# Substitutions in a nanobody against an ABM domain-containing protein

Target, an ABM domain-containing protein: MSEIINLQATFIPNEGESFRVKLALDIAIEQVVEEAGCIQYEITEESNDKIVLTEQWASKEDLDAHSKGIAVQDLNESLSALLAEPVKLERS

Starting nanobody, numbered sequentially along its chain: EVQLVESGGGLVQPGRSLTLSCAASGFSVELYRMGWYRQAPGKQRELVAAIYSDDTEYADSVKGRFTISRDNAKNSIYLQMNSLRPEDTALYYCAAKTYYFGGKYWGQGTQVTVSS

Predicted complex (target, then binder):
């Protein structure tokens, strides 16, 4: 049986790009909340220097599908050239 | 903070075996695409092996000789290197990347030298 997965993803925008990163994430959230097994996918912290996305997935299989899905692909395209650091993803 | 620490490098004779380890902290290795890269003097850094979810990838030059593995309980990845050749001589780096856009996190590297 599956184990629920709790995650936080941290995005560090380039100077002056936090609005664009937030916009890209808002668009992705609208798509991801419809994906199988998505329990939570929302911004829980935002500032000029950092945006934290909190995620909860019903199973590892659902998370794996999400990681390879269209919403993540589209988000990654939008994030091009907007981030100062690699995205940090961690269990919460 | 994210840290990757490689170990297990050394000087070995051709035909012998060596196991590299990469201990990760600040994130769970099962969530990341983890990889081993190598860079020989005067050459570009190249992918050796990578692991993500149930998938593994190998450079053609090491296929059948090297094996990447992941131990989630120890939060580590390994590279088993068999039938070593002088051309495997390089600085070997551990790398980690999420499925989100961005660069990779890198370790400092561990030297492998294959010589008579």
């Amino acid at each position: 049986m599956s184990e629920i997965i709790n995650l936080q993803a941290t995005f560090i925008p380039n100077e002056g790009e936090s609005f664009r990163v937030k916009l890209a994430l808002d668009i992705a959230i609208e798509q991801v909340v419809e994906e199988a097994g998505c329990i939570q996918y929302e911004i829980t912290e935002e500032s000029n220097d950092k945006i934290v996305l909190t995620e909860q997935w019903a199973s590892k299989e659902d998370l794996d599908a999400h990681s390879k899905g269209i919403a993540v692909q589209d988000l990654n395209e939008s994030l091009s050239a907007l981030l100062a650091e690699p995205v940090k993803l961690e269990r919460s | 903070e994210v840290q990757l620490v490689e170990s297990g490098g050394g000087l070995v004779q051709p035909g012998r075996s060596l196991t590299l380890s990469c201990a990760a902290s600040g994130f769970s290795v099962e969530l990341y695409r983890m990889g081993w890269y190598r860079q020989a003097p005067g050459k570009q850094r190249e992918l050796v092996a990578a692991i993500y979810s149930d998938d593994t990838e190998y450079a053609d030059s090491v296929k059948g000789r090297f094996t990447i593995s992941r131990d989630n309980a120890k939060n580590s990845i390994y590279l088993q290197m068999n039938s070593l050749r002088p051309e495997d001589t390089a600085l070997y780096y551990c790398a980690a990347k999420t499925y989100y856009f961005g660069g990779k996190y890198w370790g400092q590297g561990t030297q492998v030298t294959v010589s008579s």

All structures and binding effects here are computed predictions, not measurements.

Problem 1. Does L31Y/Y32K in CDR1 weaken or strengthen binding to the target? Solution. It is predicted to weaken binding greatly. Originally, binder L31 rests against target L7, E90 and R91, while binder Y32 covers target L89 and hydrogen-bonds to its backbone. The candidate cannot be placed reliably, and neither substitution can be blamed alone. The starting design remains the parent, the best design so far, from which the next candidate is made.

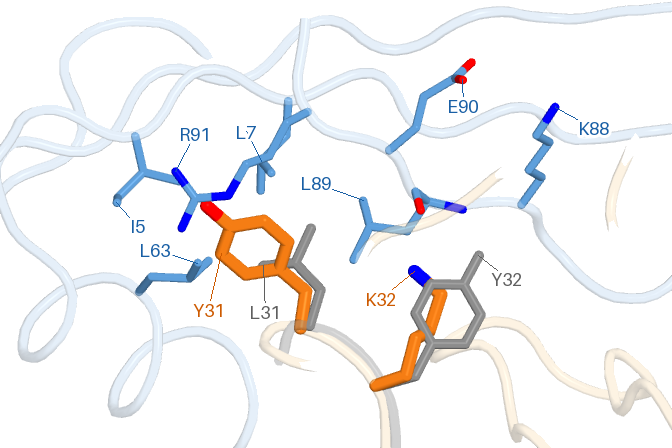
L31Y/Y32K overlaid on the parent's pose near target L7, L89 and R91, with old side chains gray, new ones orange and target residues blue. The close-ups each come from a single predicted structure, whose polar contacts are dashed; only those that persist from model to model count as bonds in the text.

Problem 2. Describe how the CDR3 candidate Y99M binds compared with the parent. Solution. It is predicted to bind about equally well. Methionine keeps tyrosine's contacts with target H66, S67 and V72 and the backbone hydrogen bond to N76, but loses L89. Binder Y52 gains a hydrogen bond to target D64. The ring at 99 appears dispensable, though the parent is retained.

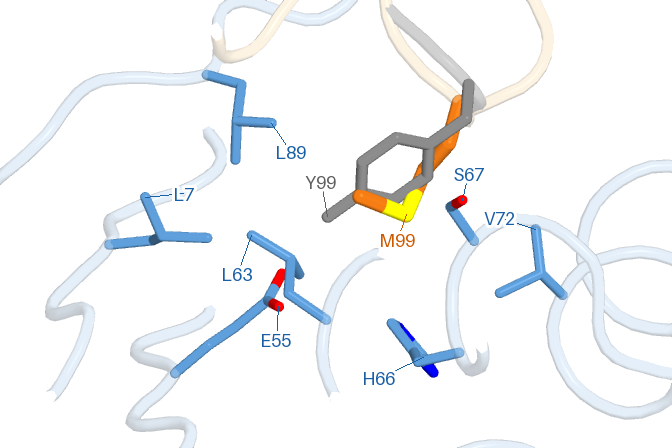
Y99M beside target H66, S67, V72 and L89.

Problem 3. How does L31F/Y99E change affinity for the target? Solution. It raises predicted affinity, and the candidate becomes the parent. Binder F31 keeps leucine's contacts and adds target I5, L63 and L89, while binder S28 now engages target L89, E90 and R91. Binder E99 touches only target S67, and its CDR3 neighbours lose target A9, F11 and L79. Fuller coverage of a hydrophobic patch may outweigh those losses, but the two substitutions are not tested separately.

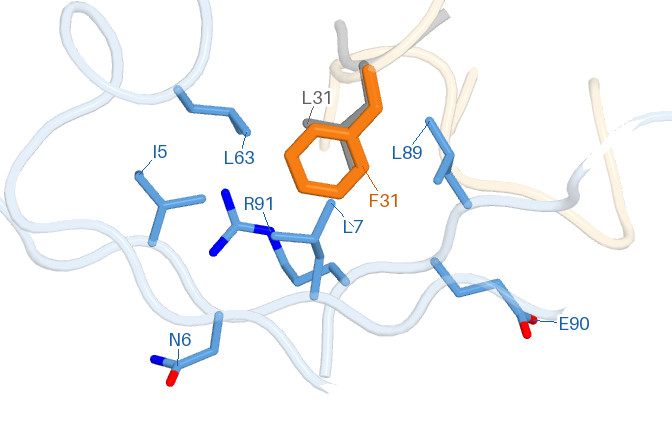
L31F among target I5, L7, L63 and L89.

Problem 4. Does the F31N candidate bind less well than the parent? Solution. Yes, far less well, according to the prediction. No dependable binding position emerges, so its contacts are unknown. Small, polar asparagine is probably a poor replacement for a ring lying against target I5, L7, L63 and L89. The parent keeps F31.

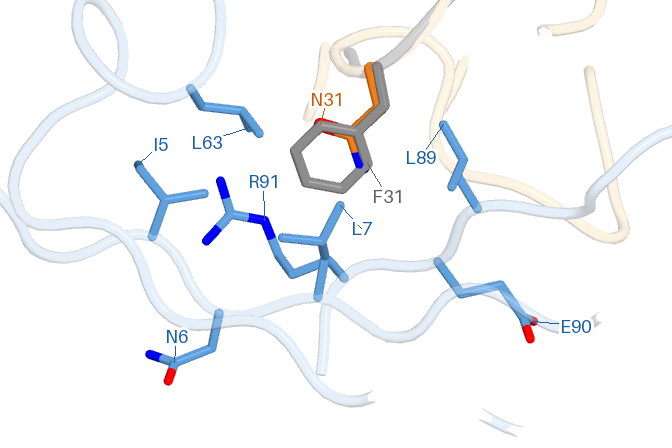
F31N superimposed on the parent's pose near target I5, L7, L63 and L89.

Problem 5. Would F31I weaken or strengthen this binder's grip? Solution. It sharply weakens the modelled grip and is discarded. Isoleucine still meets target L7, L89, E90 and R91 but misses I5 and L63. Binder Y52 also loses its hydrogen bond to target S67, and binder Y100 its contact with target L75. Hydrophobicity alone seems insufficient without phenylalanine's reach and flat shape.

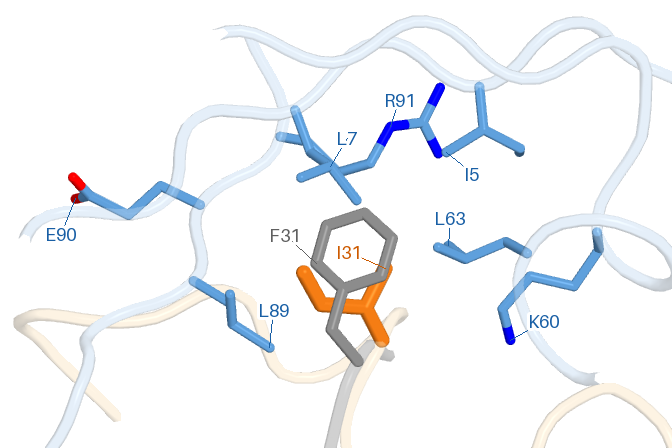
F31I with target I5, L7, L63 and R91.

Problem 6. Might the Y32N candidate be expected to bind more poorly? Solution. Yes, much poorer binding is expected. The parent's Y32 both lies against target L89 and hydrogen-bonds to its backbone. Asparagine may be too short to do both, although the candidate's placement is too uncertain to tell. Y32 stays.

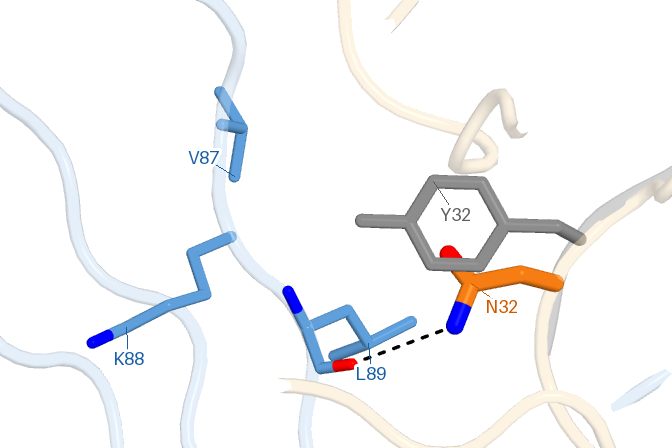
Y32N near target V87, K88 and L89.

Problem 7. Does Y32L weaken or strengthen binding to the target? Solution. It greatly weakens predicted binding and is not kept. No trustworthy arrangement of the complex emerges. Leucine could in principle pack against target L89, but its side chain cannot replace tyrosine's hydrogen bond to that strand, which may be the difficulty.

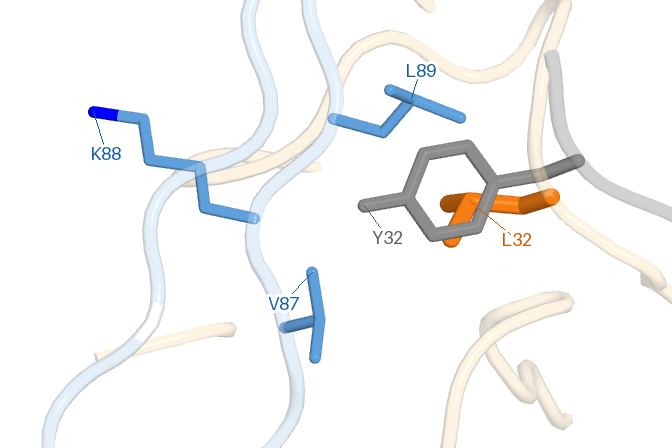
Y32L alongside target V87, K88 and L89.

Problem 8. Describe how the Y32Q candidate binds compared with the parent. Solution. It is computed to bind far more weakly, so the parent stands. Its contacts cannot be assigned with confidence. Glutamine is longer than asparagine and can donate hydrogen bonds, but lacks a ring. Together, the replacements at binder position 32 suggest that target L89 suits a broad packing surface combined with a well-placed hydroxyl.

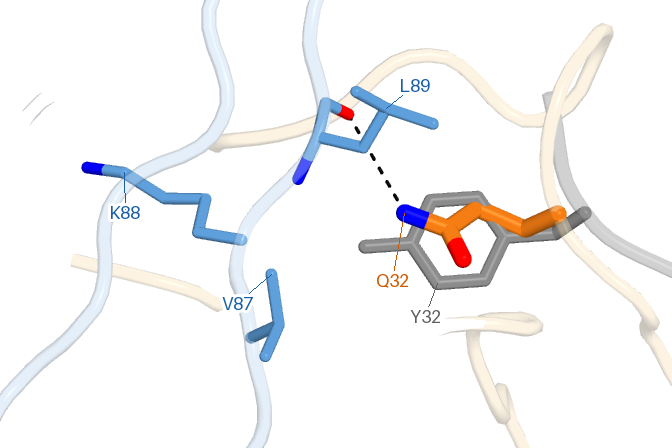
Y32Q with target V87, K88 and L89.

Problem 9. How does F101G in CDR3 change affinity? Solution. It is expected to raise affinity, and G101 is carried forward. Binder F101 touches target S80 and hydrogen-bonds through its backbone to N76; glycine instead pairs with the backbone of target V87. Binder E30 and F31 gain contact with target K60, and binder Y52 with target S67, while binder S28 loses its contacts. Removing the bulky ring may let the loop settle more comfortably.

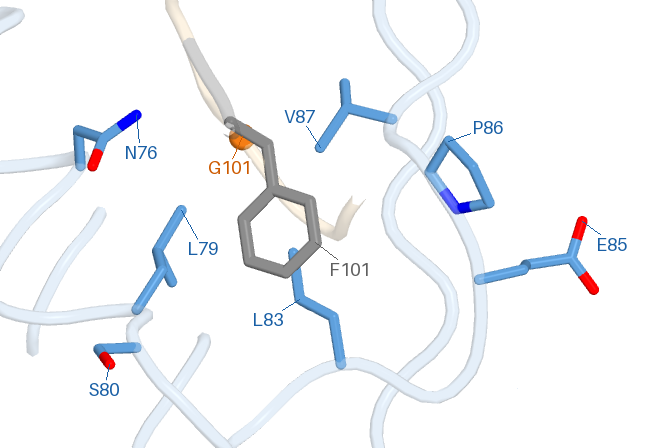
F101G near target N76, S80 and V87.

Problem 10. Does the S28E candidate bind less well than the parent? Solution. No, it is predicted to bind better and becomes the parent. Serine at this CDR1 position has no persistent partner, whereas glutamate lies along target R91 and forms a salt bridge with it. The added length and complementary charge plausibly explain the gain.

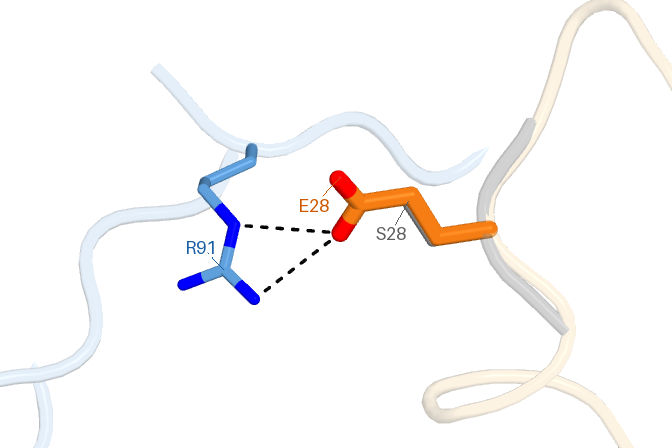
S28E beside target R91.

Problem 11. Would E28S/E99M/K104T weaken or strengthen the binder's grip? Solution. It greatly weakens the predicted grip, and none of the three is kept. Binder S28 gives up the salt bridge to target R91. Binder M99 adds contacts with target H66 and V72, but neighbouring Y100 loses target V72 and a backbone hydrogen bond to N76. Binder position 104 only grazes target P86 either way. Undoing S28E probably contributes, but the loss cannot be apportioned.

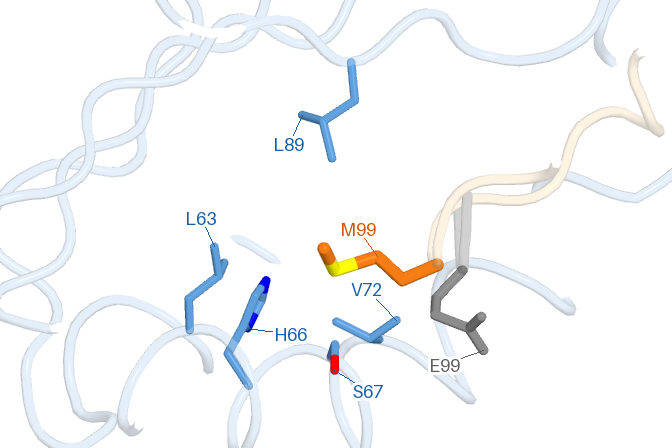
E99M near target H66, S67 and V72.

Problem 12. Might D55E in the binder's CDR2 be expected to give poorer binding? Solution. No, predicted binding is similar. Both acidic side chains form a salt bridge with target K68, whose flexibility probably accommodates the extra length. The parent keeps D55.

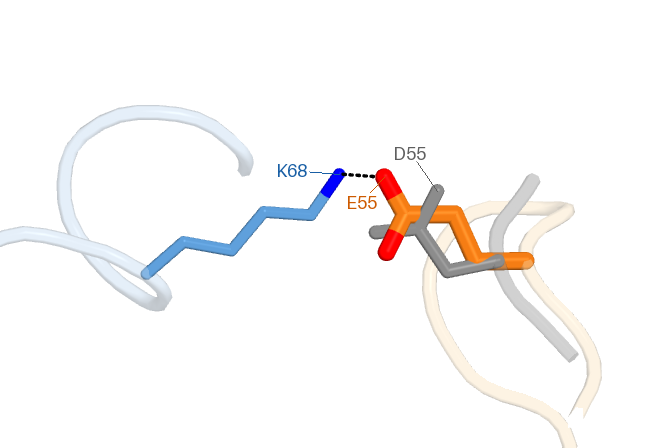
Binder D55E beside target K68.

Problem 13. Does V29I/E30Y/G102S weaken or strengthen binding? Solution. It strengthens computed binding, and all three substitutions enter the parent. Binder Y30 keeps contact with target K60 but forfeits glutamate's salt bridge to R91. Neither I29 in CDR1 nor S102 in CDR3 holds a lasting target contact. Elsewhere, binder V2 and G26 engage target K88, and binder Y52 hydrogen-bonds to target D64, while CDR3 loses backbone hydrogen bonds to target N76 and V87. The interface may shift favorably, but these contacts single out no substitution as the cause.

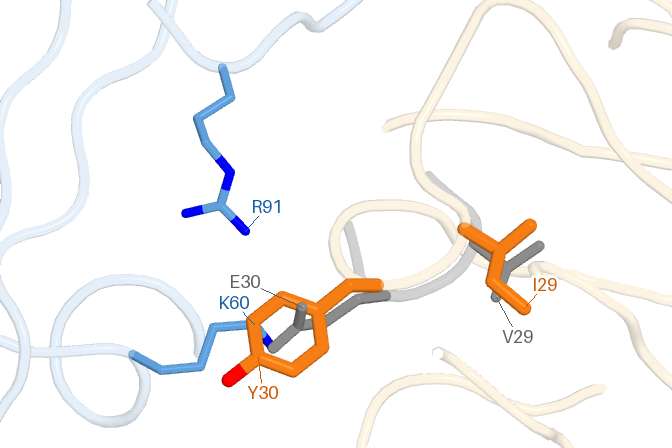
E30Y and V29I with target K60 and R91.

Problem 14. Describe how the CDR3 candidate Y100F binds compared with the parent. Solution. It is predicted to bind more weakly, so Y100 stays. Phenylalanine still sits among target A9, F11, L75 and V87, trading contacts with target E55 and V72 for L53. Without the hydroxyl, the hydrogen bonds to target Y41, E55 and H66 disappear. Binder G26 also loses its bond to target K88. This largely hydrophobic pocket seems to prefer a ring that also satisfies its polar groups.

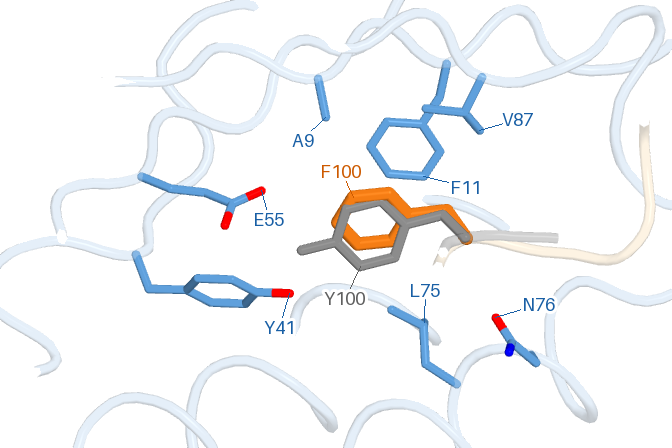
Y100F among target A9, F11, Y41 and E55.

Problem 15. How does K104P in CDR3 change affinity? Solution. It lowers predicted affinity steeply and is dropped. Both residues merely brush target P86, so direct contact does not explain this. Binder Y100 and G101 lose hydrogen bonds to target H66 and N76, respectively, although binder S102 gains one to target V87. Proline's constrained backbone may distort the loop.

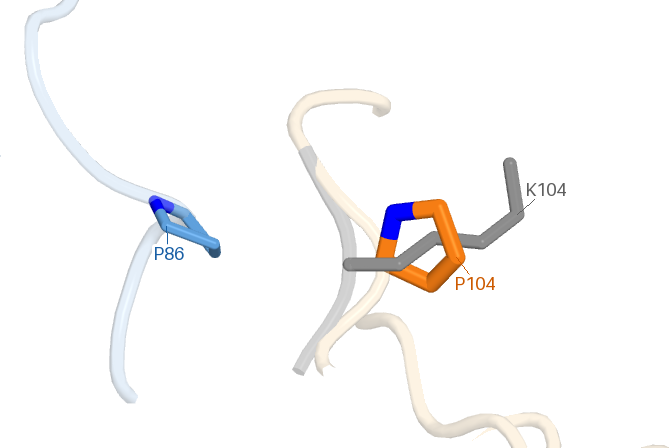
K104P near target P86.

Problem 16. Does the F31L/Y32L candidate bind less well than the parent? Solution. Yes, its modelled binding is far weaker, and the parent stays. Binder L31 retains target K60 and R91 but loses I5, L7 and L63. Binder L32 scarcely reaches target L89 and makes no hydrogen bond to it. Contacts with target K88 vanish too, and new ones from binder F27 and R33 apparently fail to compensate. Either substitution could contribute, given the earlier single replacements.

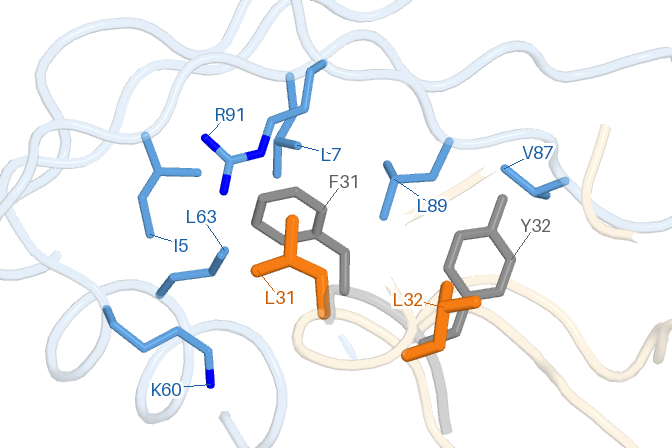
F31L/Y32L with target I5, L7, L63 and L89.

The best design overall is candidate 13, which carries S28E/V29I/E30Y/L31F/Y99E/F101G/G102S. It is predicted to bind far better than the starting nanobody, and its interface is modelled with confidence.

Final sequence: EVQLVESGGGLVQPGRSLTLSCAASGFEIYFYRMGWYRQAPGKQRELVAAIYSDDTEYADSVKGRFTISRDNAKNSIYLQMNSLRPEDTALYYCAAKTEYGSGKYWGQGTQVTVSS

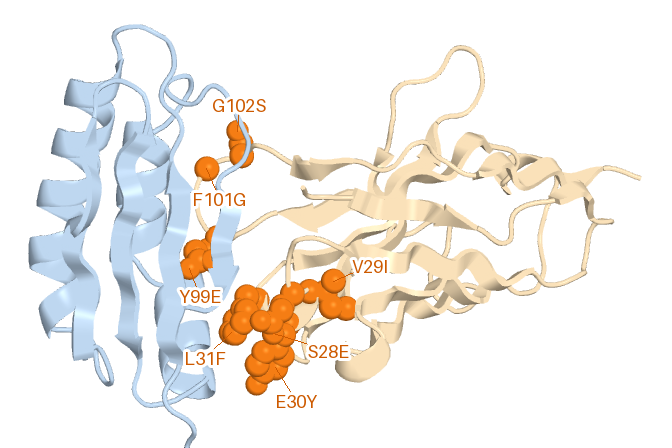
The whole final complex, with the target pale blue, the binder pale orange and side chains that differ from the start as orange spheres.

For this target, the predictions favor three aromatic binder residues. F31 spans the hydrophobic patch of target I5, L7 and L63. Y32 combines packing with a hydrogen bond to the backbone of target L89. Y100 occupies the pocket at target A9, F11, L75 and V87 while hydrogen-bonding to target Y41, E55 and H66.

Around these, the favored binder has glutamate at 28 facing target R91, either acidic residue at 55 facing target K68, and glycine rather than phenylalanine at 101. Binder Y52 and S53 hydrogen-bond to the helix bearing target D64, though neither is varied, and binder position 99 appears not to need a ring. The predictions argue against smaller, nonaromatic residues at 31 or 32, removing the hydroxyl at 100, and proline at 104.